# Antibody Fv design against a Nocardiopsaceae regulatory protein

The target was a regulatory protein from Nocardiopsaceae: MRSIPVDTSQMVFIAAGSPRPKVKDRQTGEIKYNADGSPMWQLKVLAQVEDNDAETLLVSFPATNAITARLGTPLTVQGLTAIPWETNGRHGVAFSASSIAPLDLRRAAE

The starting Fv, numbered sequentially along each chain, was: VH: QVQLVQSGAEVKKPGASVKVSCKGSGYTFTDAYIHWVRQAPGQRLEWIGEIRPYNGKTKYNQKFKGRVTLTVDISASTAYMELSSLRSEDTAVYYCARVRRYLPPGLFDIWGQGTLVTVSS VL: DVVMTQSPLSLPVTPGEPASISCRSSQSFDDLLSFIGFNWYLQKPGQSPQLLIYGVYRLFSGVPDRFSGSGSGTDFTLKISRVEAEDVGVYYCMQSLQTPYTFGQGTKVEIK

Structure prediction before any mutation:
Amino acid sequence: MRSIPVDTSQMVFIAAGSPRPKVKDRQTGEIKYNADGSPMWQLKVLAQVEDNDAETLLVSFPATNAITARLGTPLTVQGLTAIPWETNGRHGVAFSASSIAPLDLRRAAE
Amino acid sequence: QVQLVQSGAEVKKPGASVKVSCKGSGYTFTDAYIHWVRQAPGQRLEWIGEIRPYNGKTKYNQKFKGRVTLTVDISASTAYMELSSLRSEDTAVYYCARVRRYLPPGLFDIWGQGTLVTVSS
Amino acid sequence: DVVMTQSPLSLPVTPGEPASISCRSSQSFDDLLSFIGFNWYLQKPGQSPQLLIYGVYRLFSGVPDRFSGSGSGTDFTLKISRVEAEDVGVYYCMQSLQTPYTFGQGTKVEIK
């Protein structure tokens, strides 16, 4: 309800780190799961908007298996949403996506 | 196969205009952007501009301020570069090159064969 | 404009030996930004340029593993572990982070 769809039609994404499992409990290391039972992941993504504005986003997404994403890998990001939050006088924006996948330049032209 | 095929060499006098075509084949034309790059004899490559066939948006190198116009004809899968008020220093090989949509700028994965434009009096 | 400066400008090599080409940017970019817009191109004699390496180190389709790229900040390097005859041509570094996009002067690699 407080999620805002992001128009990605003019955006470029690349991996700015490796995917990490999203933990629910830092002490036990318990993994957070999506409603469909898939593990949740976090990936630091460099997002470039058309006019050279680039920002690093921390994006959460479900995936059955870890995606292969080395630093600098171009990415397809689907269903990106911004989730504004406010707690104890602090505020920010969390990002989630329906999916993230590497874009394979050796095969994508075909 | 993916190709960009350019129009043939041109000889022009100073003050004239030239229009170079770049026809894409083997891919969906609106799924990529077309860039133009030139190379004068013995010189480095010089970026001219970009056109996005999907929406017609352009970016230009300010060096060509007001002299260059990039257009597309989607139905013909063809991009055009028009350079006006030609000078002798505009003598160069002009290339078109493709960047696929949603990839970082400057990933020119396919290049045209080049079009020599000679400007002489 | 961002000026890209290559060294050396001429690089005669013996086949089978390594080669190294340096490129320096007049502006320092965030290390992460280099993965968006620092690239290498090769122009073989009589041909159009071709993409060789993108995002500092990533080999483009069909590029042999003897090529590698590295660097950060203002300083970037292309290496060929063992030069072959087909590697002759002019190598250009290129930045596409800020318009106008700019290329280095080129490094002519040729067989001794």

All structures and binding effects described here were predicted by computation, not measured.

## Round 1

Heavy-chain Y102N was combined with light-chain F35L/R58L. Heavy-chain Tyr102 had rested against target Ser9. Light-chain Phe35 had covered target Leu71 and Gly72, while Arg58 lay against target Thr73 and hydrogen-bonded to it.

The predicted consequence was stronger binding, and this design became the current lead. Heavy-chain Asn102 hydrogen-bonded to the target backbone at Ser9 and Met11. Light-chain Leu58 settled against target Arg70 and Gly72, whereas Leu35 kept no lasting contact. Elsewhere, heavy-chain Arg52 traded a hydrogen bond to target Gln10 for a salt bridge to Asp51. Either the new polar bonds or the leucine packing could have helped.

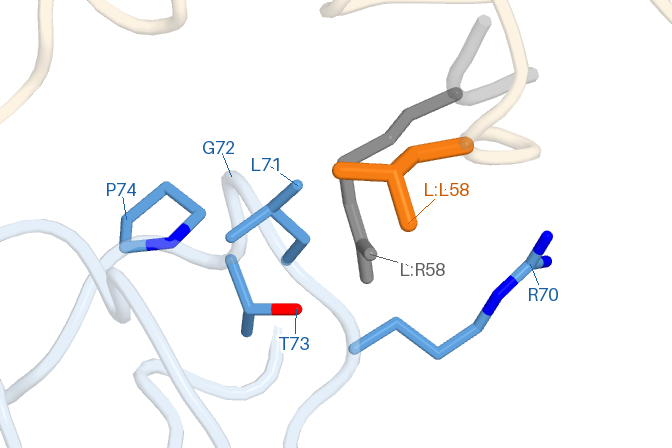
Light-chain R58L beside target Arg70, Gly72 and Thr73, with the old side chain gray, the new one orange and target residues blue. The close-ups each come from a single predicted structure, whose polar contacts are dashed; the description keeps to bonds found in a majority of the models.

## Round 2

Heavy-chain N102D replaced the asparagine that bonded to the backbone of target Ser9 and Met11.

The calculation suggested that it strengthened binding, and it was carried into the current lead. Asp102 gave up those hydrogen bonds and lay against target Leu103, which hardly explained the gain. Its negative charge may have suited the neighboring heavy-chain Arg100 and Arg101, or the target's arginine-containing tail.

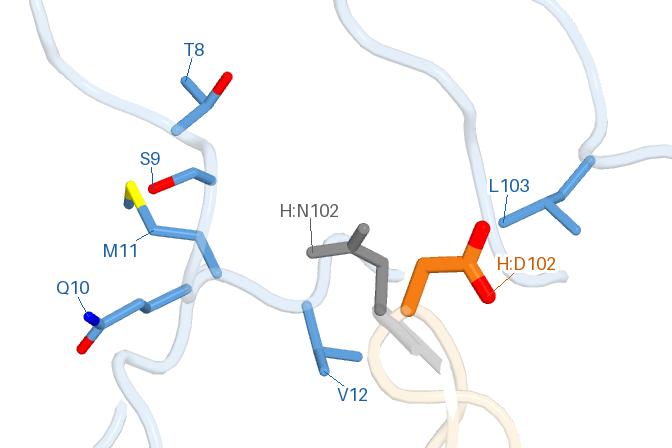
Heavy-chain N102D with target Ser9, Met11 and Leu103.

## Round 3

Heavy-chain Y54K/R100A came with light-chain L58N. Heavy-chain Tyr54 had hydrogen-bonded to target Glu50, and heavy-chain Arg100 to the backbone of target Asp104. Light-chain Leu58 had sat against target Arg70 and Gly72.

Modelled binding worsened sharply, and the current lead stayed. The Fv could not be placed reliably on the target, so there were no new contacts to read. Removing hydrogen-bonding groups and a nonpolar contact together was probably too much, though no single substitution could be blamed.

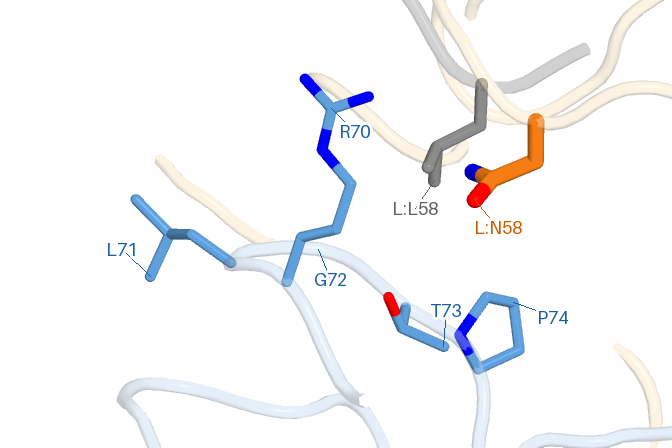
Light-chain L58N with the target segment from Arg70 to Pro74.

## Round 4

Heavy-chain Y54N was paired with light-chain L33Q/L58V. The tyrosine had bonded to target Glu50. Light-chain Leu33 had touched target Leu46 and Ala54, and light-chain Leu58 had touched target Arg70 and Gly72.

What followed was a large predicted impairment, and the set was dropped. Heavy-chain Asn54 made no stable contact, light-chain Gln33 and Val58 only grazed the target, and heavy-chain Arg52 lost its salt bridge to target Glu50. Shorter or more polar side chains seemed to loosen several patches at once.

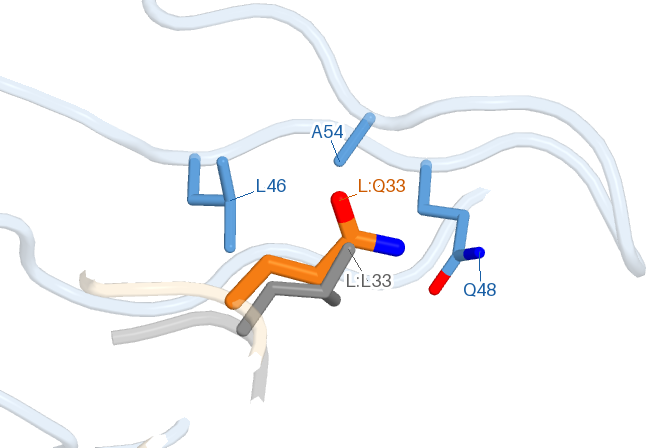
Light-chain L33Q with target Leu46, Gln48 and Ala54.

## Round 5

Light-chain Y57L/L58F/S61Q altered CDR-L2. Tyr57 had lain along target Arg70 and hydrogen-bonded to the Leu71 backbone. Light-chain Leu58 had met target Arg70 and Gly72, and Ser61 had brushed target Leu105 and Arg106.

The prediction was that these greatly weakened binding, and none was kept. Light-chain Phe58 retained the leucine's partners, and Gln61 engaged target Leu105 and Arg106, bonding to the latter's backbone. Light-chain Leu57, however, lost the hydrogen bond and scarcely reached target Arg70. Losing the tyrosine looked the likeliest cost, although it was not isolated.

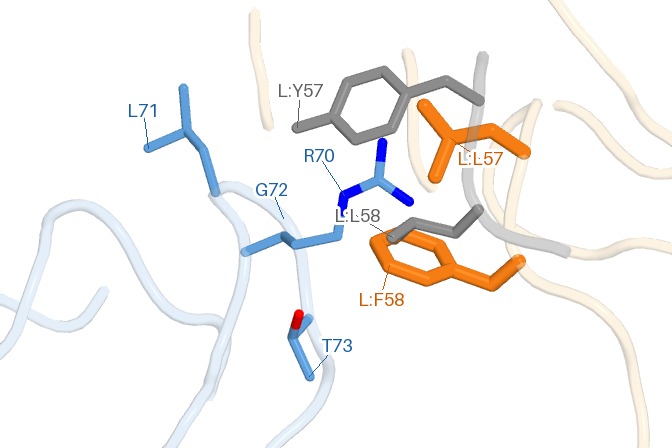
Light-chain Y57L/L58F with target Arg70 through Thr73.

## Round 6

Light-chain I36L changed a CDR-L1 residue that rested on target Ile14.

Computed binding held about level, and the current lead kept its isoleucine. Leu36 touched target Gly72 as well as Ile14, while light-chain Leu33 lost touch with target Ala54. This nonpolar patch apparently accepted either branching pattern.

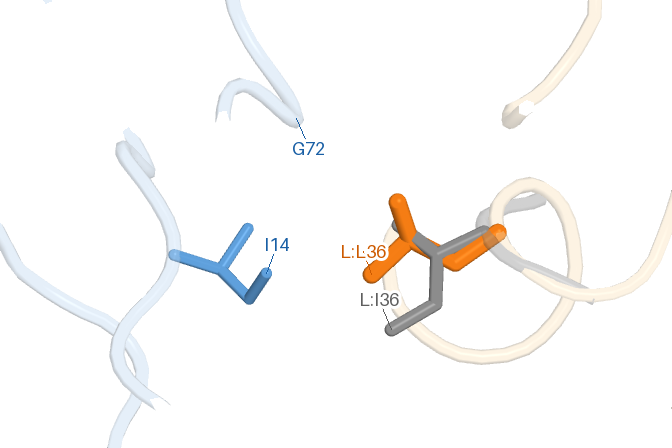
Light-chain I36L with target Ile14 and Gly72.

## Round 7

Light-chain F60V/S61E faced the target's C-terminal tail. Phe60 had leaned on target Leu105, and Ser61 had made glancing contact with target Leu105 and Arg106.

The modelled result was essentially no net effect, and the pair was not adopted. Val60 contacted target Leu105 through Arg107. Glu61 gained a salt bridge to target Arg106 and a main-chain hydrogen bond with Leu105, but sat near the like-charged Asp104. Heavy-chain Arg100 also lost its bond to that aspartate's backbone, so gains and losses plausibly cancelled.

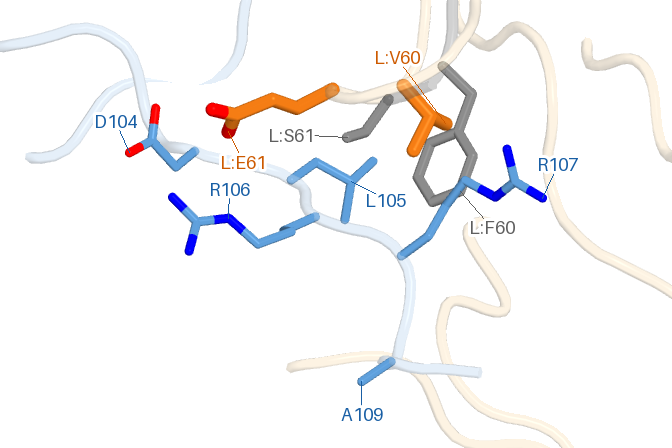
Light-chain F60V/S61E with target Asp104 through Arg107.

## Round 8

Heavy-chain K59Y accompanied light-chain Y57E/F60M. The lysine had formed a salt bridge with target Asp51. Light-chain Tyr57 had held target Arg70 and the Leu71 backbone, and light-chain Phe60 had touched target Leu105.

These were expected to weaken binding, and the current lead stood. Heavy-chain Tyr59 hydrogen-bonded to target Asp51, light-chain Glu57 formed a salt bridge with target Arg70, and light-chain Met60 spread along the tail. Those interactions perhaps failed to repay the loss of the lysine's charge, the tyrosine's ring and backbone bond, and the tail contacts of heavy-chain Arg100 and Asp102.

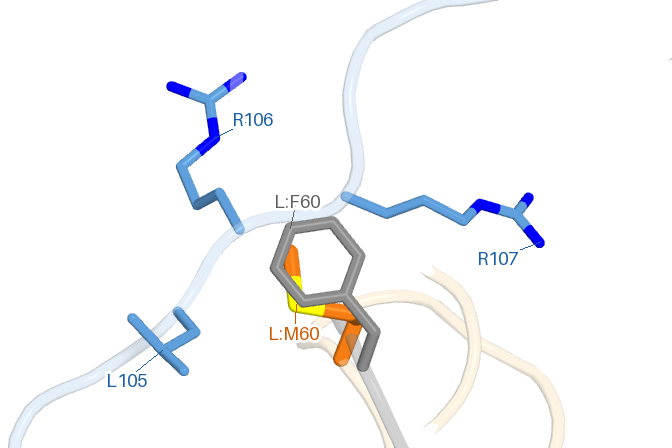
Light-chain F60M with target Leu105, Arg106 and Arg107.

## Round 9

Light-chain I36H replaced the isoleucine lying on target Ile14.

Predicted binding worsened, and the substitution was discarded. His36 still met target Ile14, but heavy-chain Arg100, Asp102 and Pro104 lost their respective contacts with target Asp104, Leu103 and Ile14. A rigid, polar ring probably fitted this aliphatic patch less well and unsettled CDR-H3.

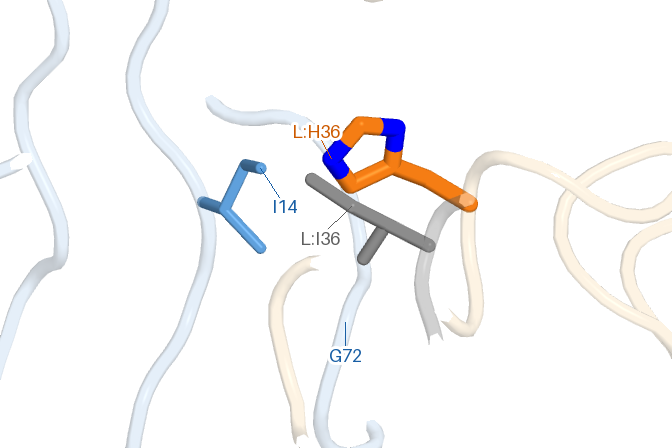
Light-chain I36H with target Ile14 and Gly72.

## Round 10

Heavy-chain Y54N and light-chain Y57T each removed a tyrosine. The first had bonded to target Glu50, and the second had engaged target Arg70 and the Leu71 backbone.

The computed effect was impaired binding, leaving the current lead in place. Heavy-chain Asn54 again found no steady partner, and light-chain Thr57 only skimmed target Arg70. Both could form hydrogen bonds in principle, but presumably lacked the reach of tyrosine.

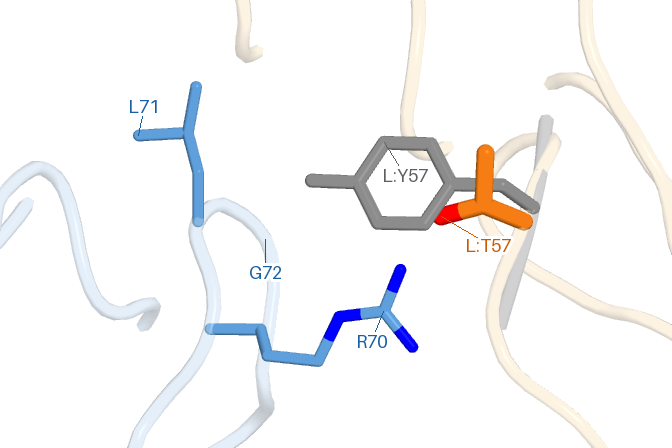
Light-chain Y57T with target Arg70, Leu71 and Gly72.

## Round 11

Light-chain L58Q changed only the leucine that sat against target Arg70 and Gly72.

The calculation indicated that it weakened binding, so leucine was retained. Gln58 hydrogen-bonded to target Thr73 and the Gly72 backbone, but the leucine's packing was gone. Nonpolar contact seemed worth more here, perhaps because an amide must shed water to make such bonds.

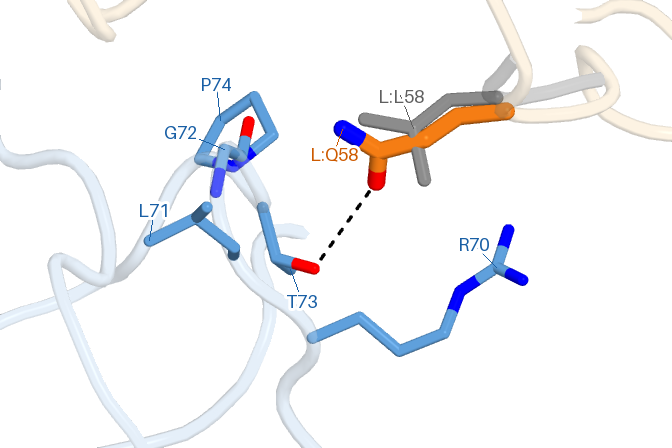
Light-chain L58Q with target Arg70, Gly72 and Thr73.

## Round 12

Heavy-chain R100H/R101H was joined by light-chain L58Y. Heavy-chain Arg100 had bonded to the backbone of target Asp104, and Arg101 had lightly touched target Ser9, Gln10 and Val12. Light-chain Leu58 had rested on target Arg70 and Gly72.

Binding worsened greatly in the prediction, and the set was rejected. The Fv docked differently, with both histidines bonding through their backbones to target Gln10, and light-chain Tyr58 lying on target Pro74. The rearrangement suggested that the earlier fit had become less favorable, but obscured each substitution's share.

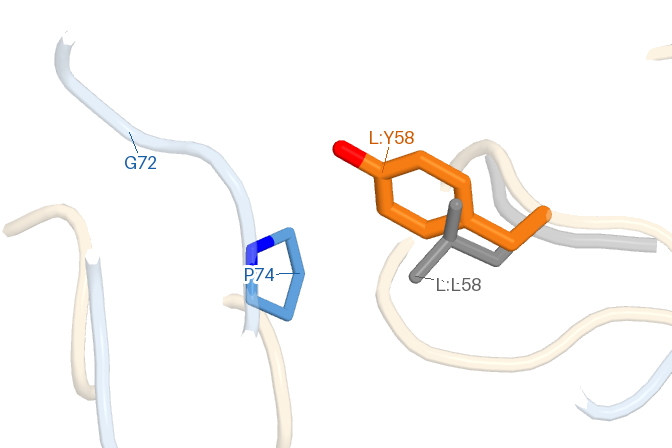
Light-chain L58Y with target Gly72 and Pro74, the old binder superimposed on the new pose.

## Round 13

Heavy-chain D102L replaced the aspartate that lay against target Leu103.

A predicted impairment followed, and aspartate stayed. Heavy-chain Leu102 made only faint contact with target Thr8, Ser9, Met11, Val12 and Leu103. Since aspartate had also outperformed the similarly shaped asparagine, charge appeared to matter more here than hydrophobicity.

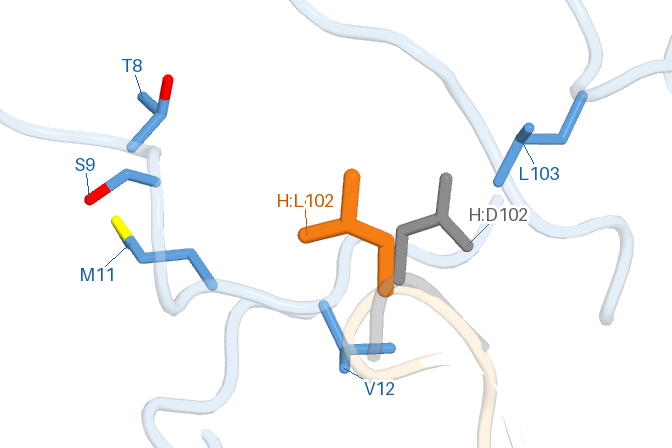
Heavy-chain D102L with target Ser9, Met11, Val12 and Leu103.

## Round 14

Heavy-chain I110L was combined with light-chain I36M. Heavy-chain Ile110 had made no persistent target contact, while light-chain Ile36 had rested on target Ile14.

The pair was predicted to strengthen binding and entered the current lead. Light-chain Met36 reached target Ile14 and Gly72, and heavy-chain Leu110 just brushed target Arg107. Light-chain Ser61 closed onto target Leu105, while heavy-chain Pro104 left target Ile14. Methionine's flexibility may have helped, but leucine had reached the same partners in round 6 without benefit, so the contacts did not establish which substitution mattered.

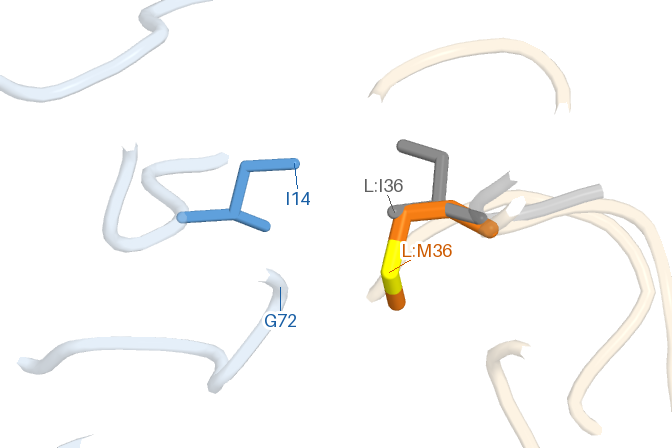
Light-chain I36M with target Ile14 and Gly72.

## What the target wants from a binder

The best design overall came from round 14: VH: QVQLVQSGAEVKKPGASVKVSCKGSGYTFTDAYIHWVRQAPGQRLEWIGEIRPYNGKTKYNQKFKGRVTLTVDISASTAYMELSSLRSEDTAVYYCARVRRDLPPGLFDLWGQGTLVTVSS VL: DVVMTQSPLSLPVTPGEPASISCRSSQSFDDLLSLMGFNWYLQKPGQSPQLLIYGVYLLFSGVPDRFSGSGSGTDFTLKISRVEAEDVGVYYCMQSLQTPYTFGQGTKVEIK

It carried heavy-chain Y102D/I110L and light-chain F35L/I36M/R58L. Its predicted binding was far better than that of the starting Fv, and its interface was confidently modelled.

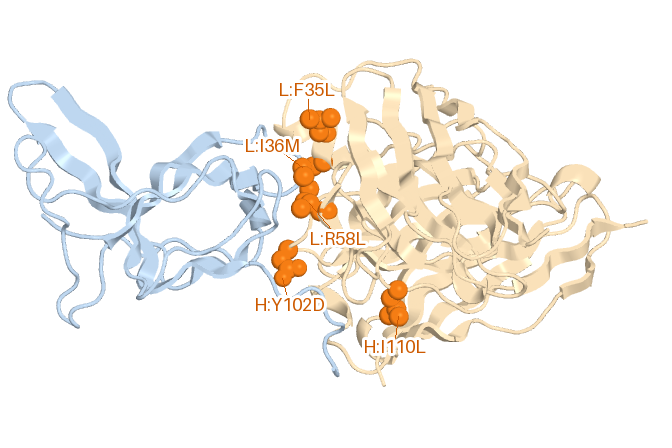
The whole final complex, with the target pale blue, the binder pale orange and side chains that differ from the start as orange spheres.

The predictions favored nonpolar packing across much of the site. Light-chain Leu32 and Met36 covered target Ile14, while heavy-chain Leu103 and light-chain Tyr54 shared target Pro74 and Leu105. Light-chain position 36 did better with aliphatic side chains than with histidine. At the target's Arg70 to Gly72 loop, the preferred pair was light-chain Leu58 and Tyr57, the latter supplying both a ring and a bond to the target backbone.

The favored polar contacts set heavy-chain Arg52, Tyr54 and Lys59 against the acidic target pair Glu50 and Asp51, and heavy-chain Arg100 against the backbone of target Asp104. Aspartate was the best residue tried at heavy-chain position 102.

The predictions argued against exchanging light-chain Leu58 for a polar residue, or making heavy-chain position 102 hydrophobic. They also disfavored replacing heavy-chain Tyr54, heavy-chain Arg100 or light-chain Tyr57, though these changed only alongside other substitutions. A new hydrogen bond or salt bridge was, by itself, a poor guide to better predicted binding.